The target is the phosphatidylethanolamine-binding protein from Thermoprotei.

Target sequence: MQLPHMDLWSPAFKNGEMIPVKFTCDGDDISMPLSWNGVPGGVKSFALIMDDPDAPMQVFTHWVLYNIPPTLASLPEGISKEKEVPQGLQGVNDFGEIGYGGPCPPRTHQPHRYFIRLYALDSMLQLRGGARVGDVRRSMEGHVMASAELMGRYGRKR

Starting minibinder sequence: GYTEKEKKFLKELSEIEKEAAKFTEEDYRRAGEYLAKTDKQLGKDMKEMYYIMATLAEMTEEQKLKKSDAYYQRLAKLLPELKAWKKLADANQ

All structures and binding effects described here are computed predictions, not measurements.

## Design 1: Y51V/E58G/Y71N

Y51V/E58G/Y71N scores far below the starting binder, which remains the baseline, the best design so far. In the baseline, Tyr51 lies against target Ala55, Pro56, Phe60, Pro106 and His112, Glu58 forms salt bridges with target Arg107 and Arg156, and Tyr71 rests on target Phe95 and Glu97. The variant cannot be placed reliably, plausibly because two rings and a charge disappear together.

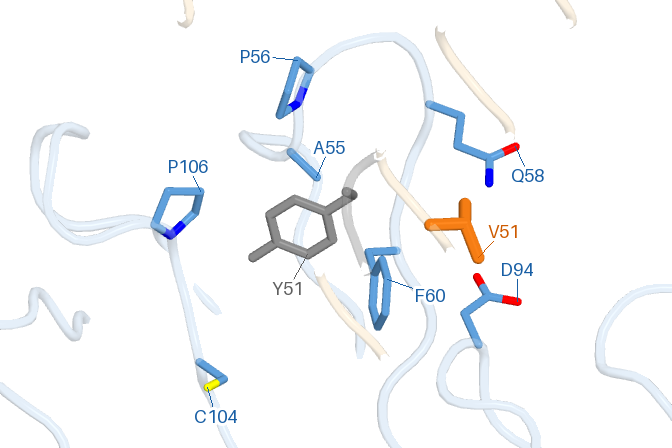
Y51V near target Pro56, Phe60 and Pro106, with the old side chain gray, the new one orange and the target's residues blue. These views use one predicted model apiece and draw its polar contacts as dashes; a bond that most other predictions lack is treated as absent in the text.

## Design 2: K67I

Predicted binding is much weaker with K67I. The binder's loop residue Lys67 forms a salt bridge with target Glu97, which uncharged isoleucine cannot make. That loss may explain why no dependable binding mode emerges.

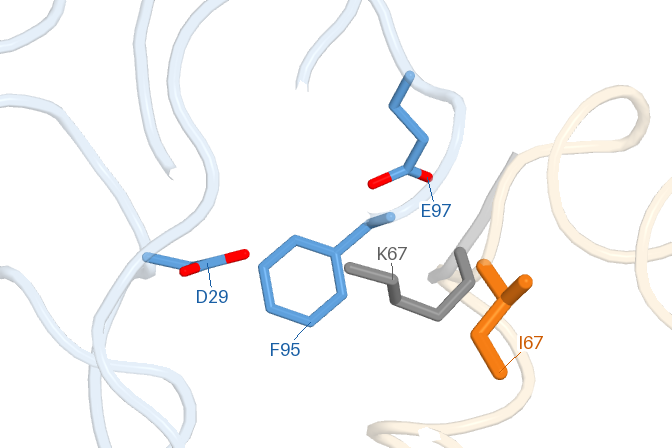
K67I overlaid on the baseline pose, beside target Asp29, Phe95 and Glu97.

## Design 3: Q63R

With Q63R, predicted affinity is far lower. Gln63, in the binder's fourth helix, hydrogen bonds to the backbone of target Cys25. The longer, charged arginine may not suit that geometry, although the modelled complex is too uncertain to show its contacts.

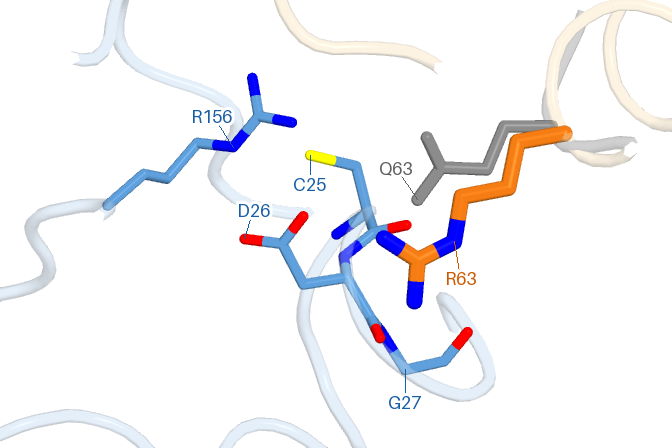
Q63R overlaid on the baseline pose, near target Cys25, Asp26 and Arg156.

## Design 4: R74S

R74S scores far below the baseline. Binder Arg74 sits near the like charge of target Arg132, but also touches target Gly96 and hydrogen bonds to the backbone of target Asp94. Serine leaves the binder's placement unresolved, suggesting that losing reach costs more than removing the repulsion gains.

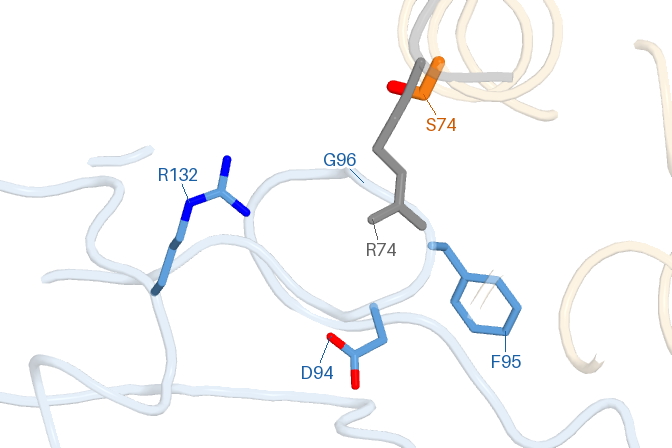
R74S with target Asp94, Gly96 and Arg132.

## Design 5: E48N

Predicted binding is much stronger with E48N, and this design becomes the baseline. Glu48, in the binder's third helix, holds a negative charge against target Asp94. Asn48 keeps contact with that aspartate, adds a hydrogen bond to target Gln58 and meets target Phe60. The neutral amide probably helps by removing the repulsion while still offering a polar partner.

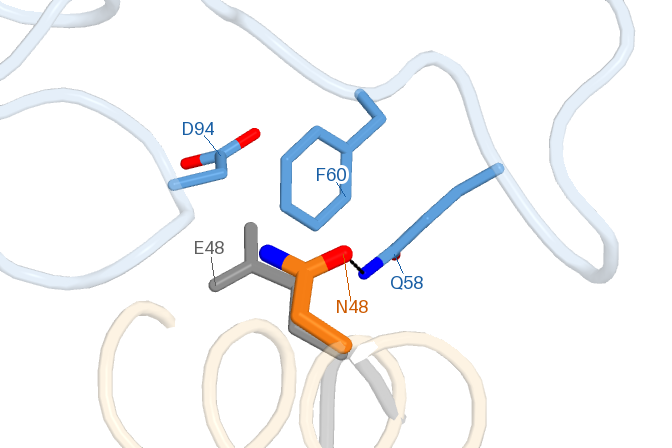
E48N among target Gln58, Phe60 and Asp94.

## Design 6: Q41E/I52F/E58D

Q41E/I52F/E58D has lower predicted affinity than the new baseline. Binder Glu41 gains a salt bridge with target Arg132, and Phe52 adds target Asp94 to the isoleucine's contacts with Phe60 and Phe95. However, binder Asp58 loses the glutamate's salt bridges to target Arg107 and Arg156, though it hydrogen bonds with both residues. The shorter acid is a plausible cause, but its effect is not isolated.

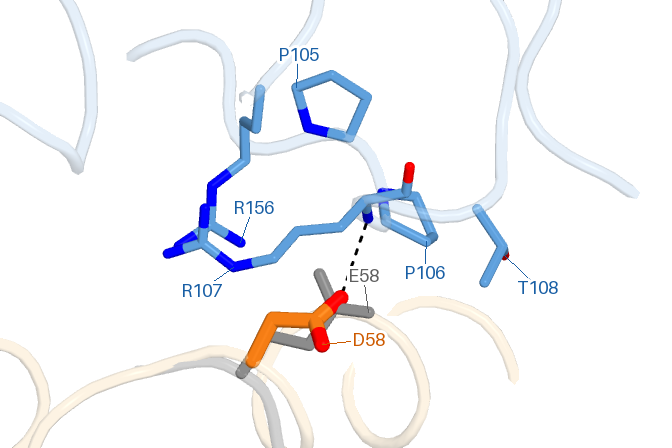
E58D beside target Pro106, Arg107 and Arg156.

## Design 7: S68V

Predicted binding is weaker with S68V. Binder Ser68 hydrogen bonds to target Glu97 through both backbone and side chain, whereas valine, lacking a hydroxyl, makes no lasting contact. Binder Ala70 now touches that glutamate, apparently without making up the loss.

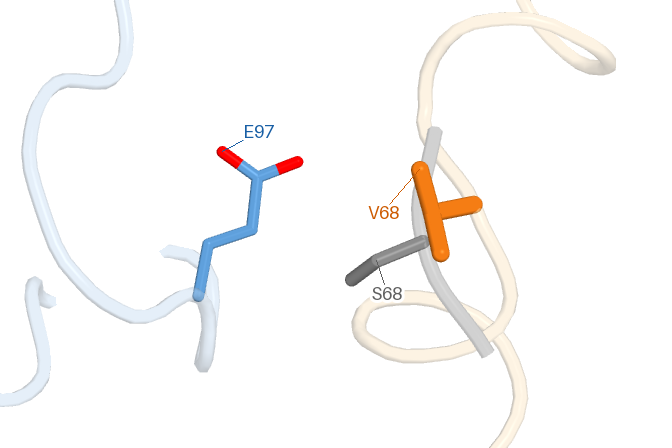
S68V next to target Glu97.

## Design 8: Y28I/Y51S/E58F

The triple swap Y28I/Y51S/E58F scores far below the baseline, and its bound arrangement is uncertain. Binder Tyr28 only grazes target Met57, so the likelier causes are losing the broad packing of binder Tyr51 and the salt bridges of binder Glu58. As in design 1, these effects cannot be separated.

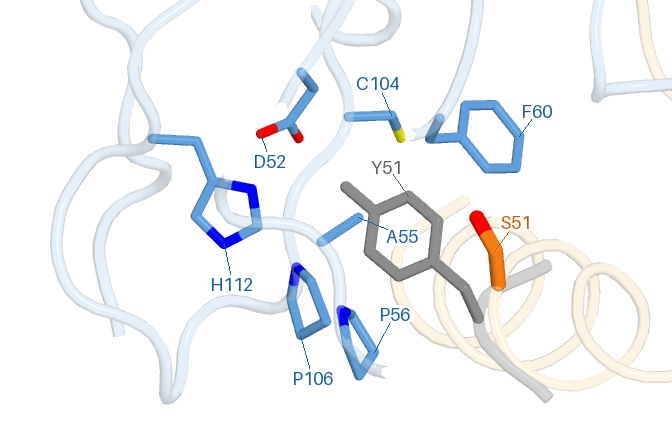
Y51S overlaid on the baseline pose, among target Pro56, Phe60, Pro106 and His112.

## Design 9: R29M/A54L/T55Q

Predicted affinity is higher with R29M/A54L/T55Q, and all three swaps join E48N in the baseline. On the binder, Met29 rests on target Met57 as the arginine does, Leu54 fits against target Pro106, which alanine hardly reaches, and Gln55 adds a hydrogen bond to the backbone of target Cys104. Binder Tyr51 also gains hydrogen bonds to target Asp52 and His112. Fuller packing and new polar contacts may both contribute, and no single swap can take the credit.

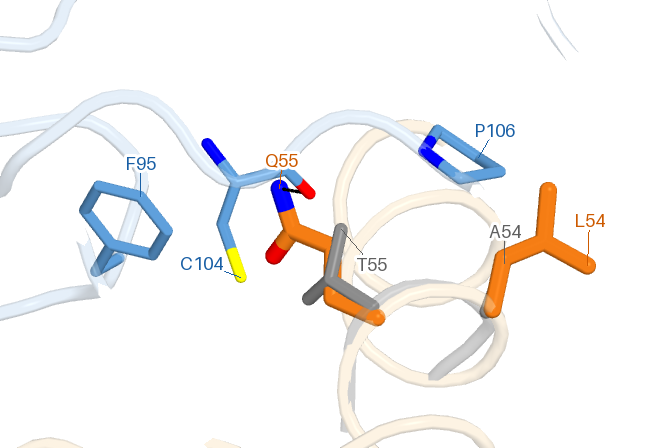
T55Q and A54L with target Phe95, Cys104 and Pro106.

## Design 10: Y71M

Y71M scores above the baseline and is carried forward. Methionine contacts the same target residues as tyrosine, Phe95 and Glu97. Elsewhere, binder Gln55, Met59 and Gln63 gain packing against target Phe95, Cys104 and Cys25, respectively. The hydrogen bonds to target Asp52 and Cys104 disappear, as does the salt bridge from binder Glu58 to target Arg156. The flexible side chain may let the surfaces settle together well enough to outweigh these losses.

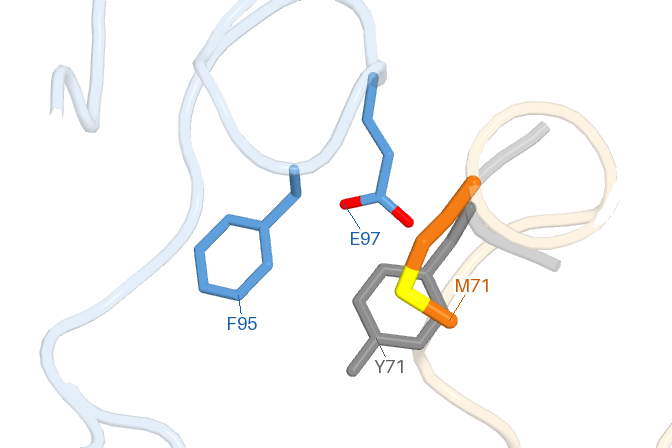
Y71M against target Phe95 and Glu97.

## Design 11: M29R/Q55M/R74H

Predicted binding is essentially unchanged by M29R/Q55M/R74H, so the baseline stands. On the binder, Arg29 still touches target Met57, Met55 adds target Phe60 to its contacts, and Lys67 gains a salt bridge with target Asp29. Binder His74 stays against target Gly96 without the charge conflict with target Arg132. The swaps may each be tolerated, or their effects may cancel.

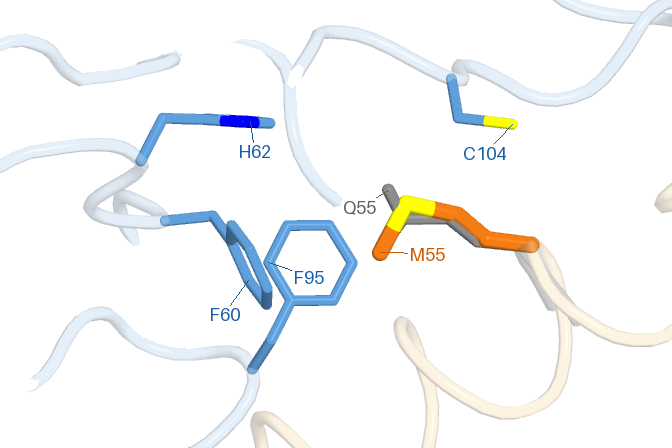
Q55M among target Phe60, His62, Phe95 and Cys104.

## Design 12: A70S

A70S scores about level with the baseline and is not retained. Binder Ala70 only brushes target Gly96, while serine hydrogen bonds to that residue's backbone. Such a peripheral bond may do little more than replace one with water.

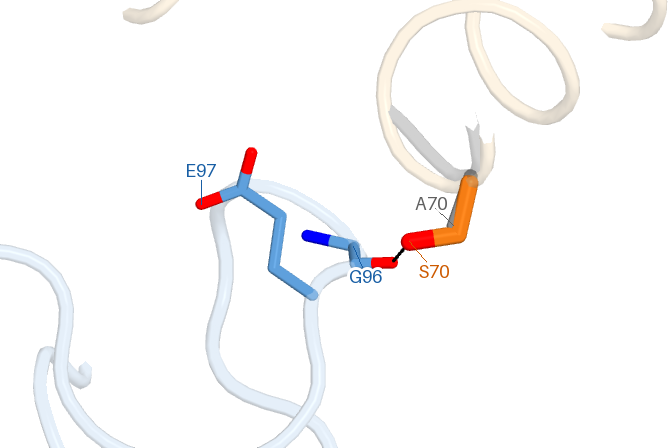
A70S near target Gly96 and Glu97.

## Design 13: K67L

Predicted affinity is far lower with K67L. In this baseline, binder Lys67 leans on target Phe95 and pairs with target Glu97, while the leucine variant has no trustworthy placement. Alongside K67I, this suggests that hydrophobic bulk cannot stand in for the positive charge.

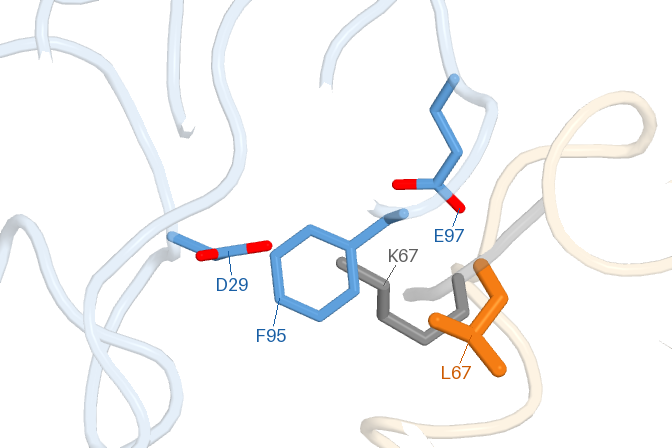
K67L overlaid on the baseline pose, with target Asp29, Phe95 and Glu97.

## Design 14: I52R/K66R/R74K

I52R/K66R/R74K makes predicted binding much weaker. Binder Arg52 and Arg66 add hydrogen bonds to the target backbone at Phe95 and Gly27, respectively, and binder Lys74 keeps the arginine's contacts. Salt bridges also form from binder Glu58 and Lys67 to target Arg156 and Asp29. Against this, binder Met59 loses target Cys104, and binder Gln63 loses its packing on target Cys25 and its hydrogen bond to target Arg156. Placing a charge at position 52, against target Phe60 and Phe95, is a likely penalty, though it is not tested alone.

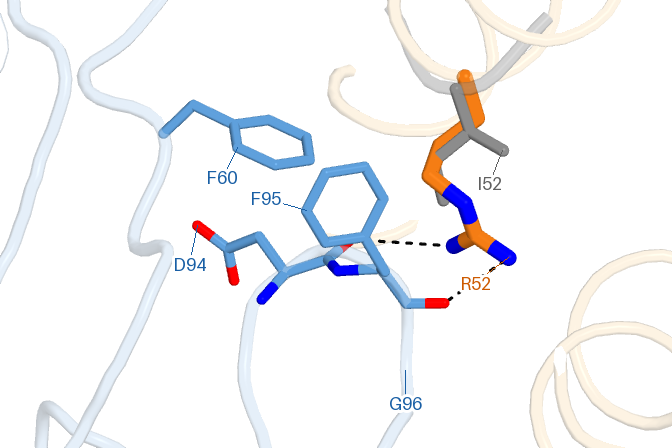
I52R beside target Phe60, Asp94 and Phe95.

## Design 15: L54I

Predicted affinity stays about the same with L54I, and the baseline keeps leucine. Both isomers lie against target Pro106, suggesting that this contact tolerates either branching pattern.

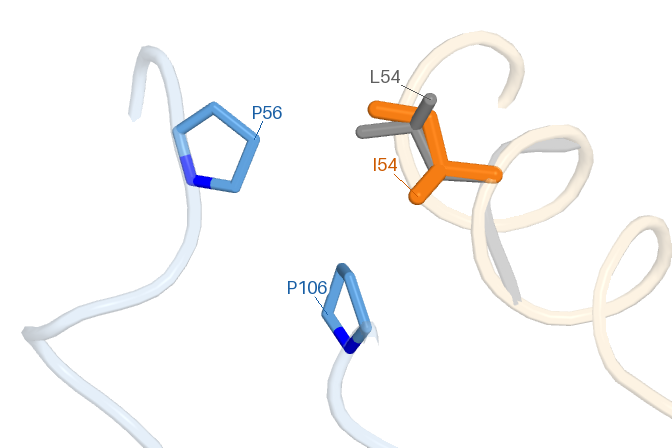
L54I with target Pro56 and Pro106.

## Design 16: K66R

K66R alone scores on a par with the baseline and is not kept. Binder Lys66 skims target Gly27, Asp28 and Asp29, whereas arginine hydrogen bonds to the target backbone at Cys25 and Gly27, with no evident benefit. This points to the other swaps, or their combination, as the source of the drop in design 14.

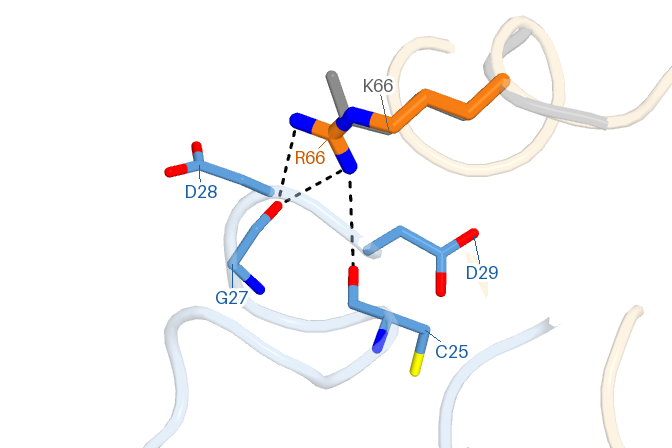
K66R near target Cys25, Gly27, Asp28 and Asp29.

## The resulting binder

Design 10 is the best overall. It carries R29M/E48N/A54L/T55Q/Y71M, and its predicted affinity is far higher than that of the starting binder, with a confidently modelled interface.

Final sequence: GYTEKEKKFLKELSEIEKEAAKFTEEDYMRAGEYLAKTDKQLGKDMKNMYYIMLQLAEMTEEQKLKKSDAMYQRLAKLLPELKAWKKLADANQ

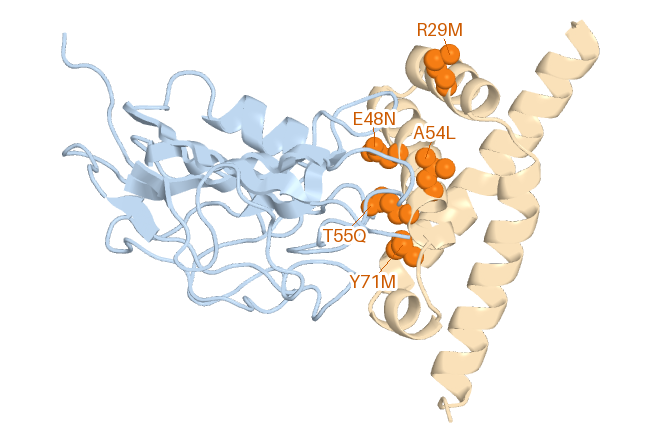
The final complex, with the target pale blue, the binder pale orange and side chains that differ from the start as orange spheres.

## What the target wants

The predictions favor an interface built around the binder's third helix. The clearest preference is for neutral asparagine over glutamate at position 48, facing target Asp94. The best design also has a tyrosine at 51 among target Pro56, Phe60, Pro106 and His112, a hydrophobic residue at 52 against target Phe60 and Phe95, and a glutamate at 58 that reaches target Arg107. Evidence for these three comes from contacts and combined swaps only. Leucine or isoleucine suits position 54, and glutamine or methionine appears acceptable at 55.

Further along the binder, the predictions favor Gln63 at the backbone of target Cys25, Lys67 and Ser68 engaging target Glu97, and methionine over tyrosine at 71. Position 74 seems to need more reach than serine offers, though perhaps not a charge.

They disfavor aliphatic replacements at 67 or 68, arginine at 63 and probably at 52, and removing the side chains of Tyr51 and Glu58 together. Extra hydrogen bonds from peripheral positions 66 and 70 leave predicted binding about the same.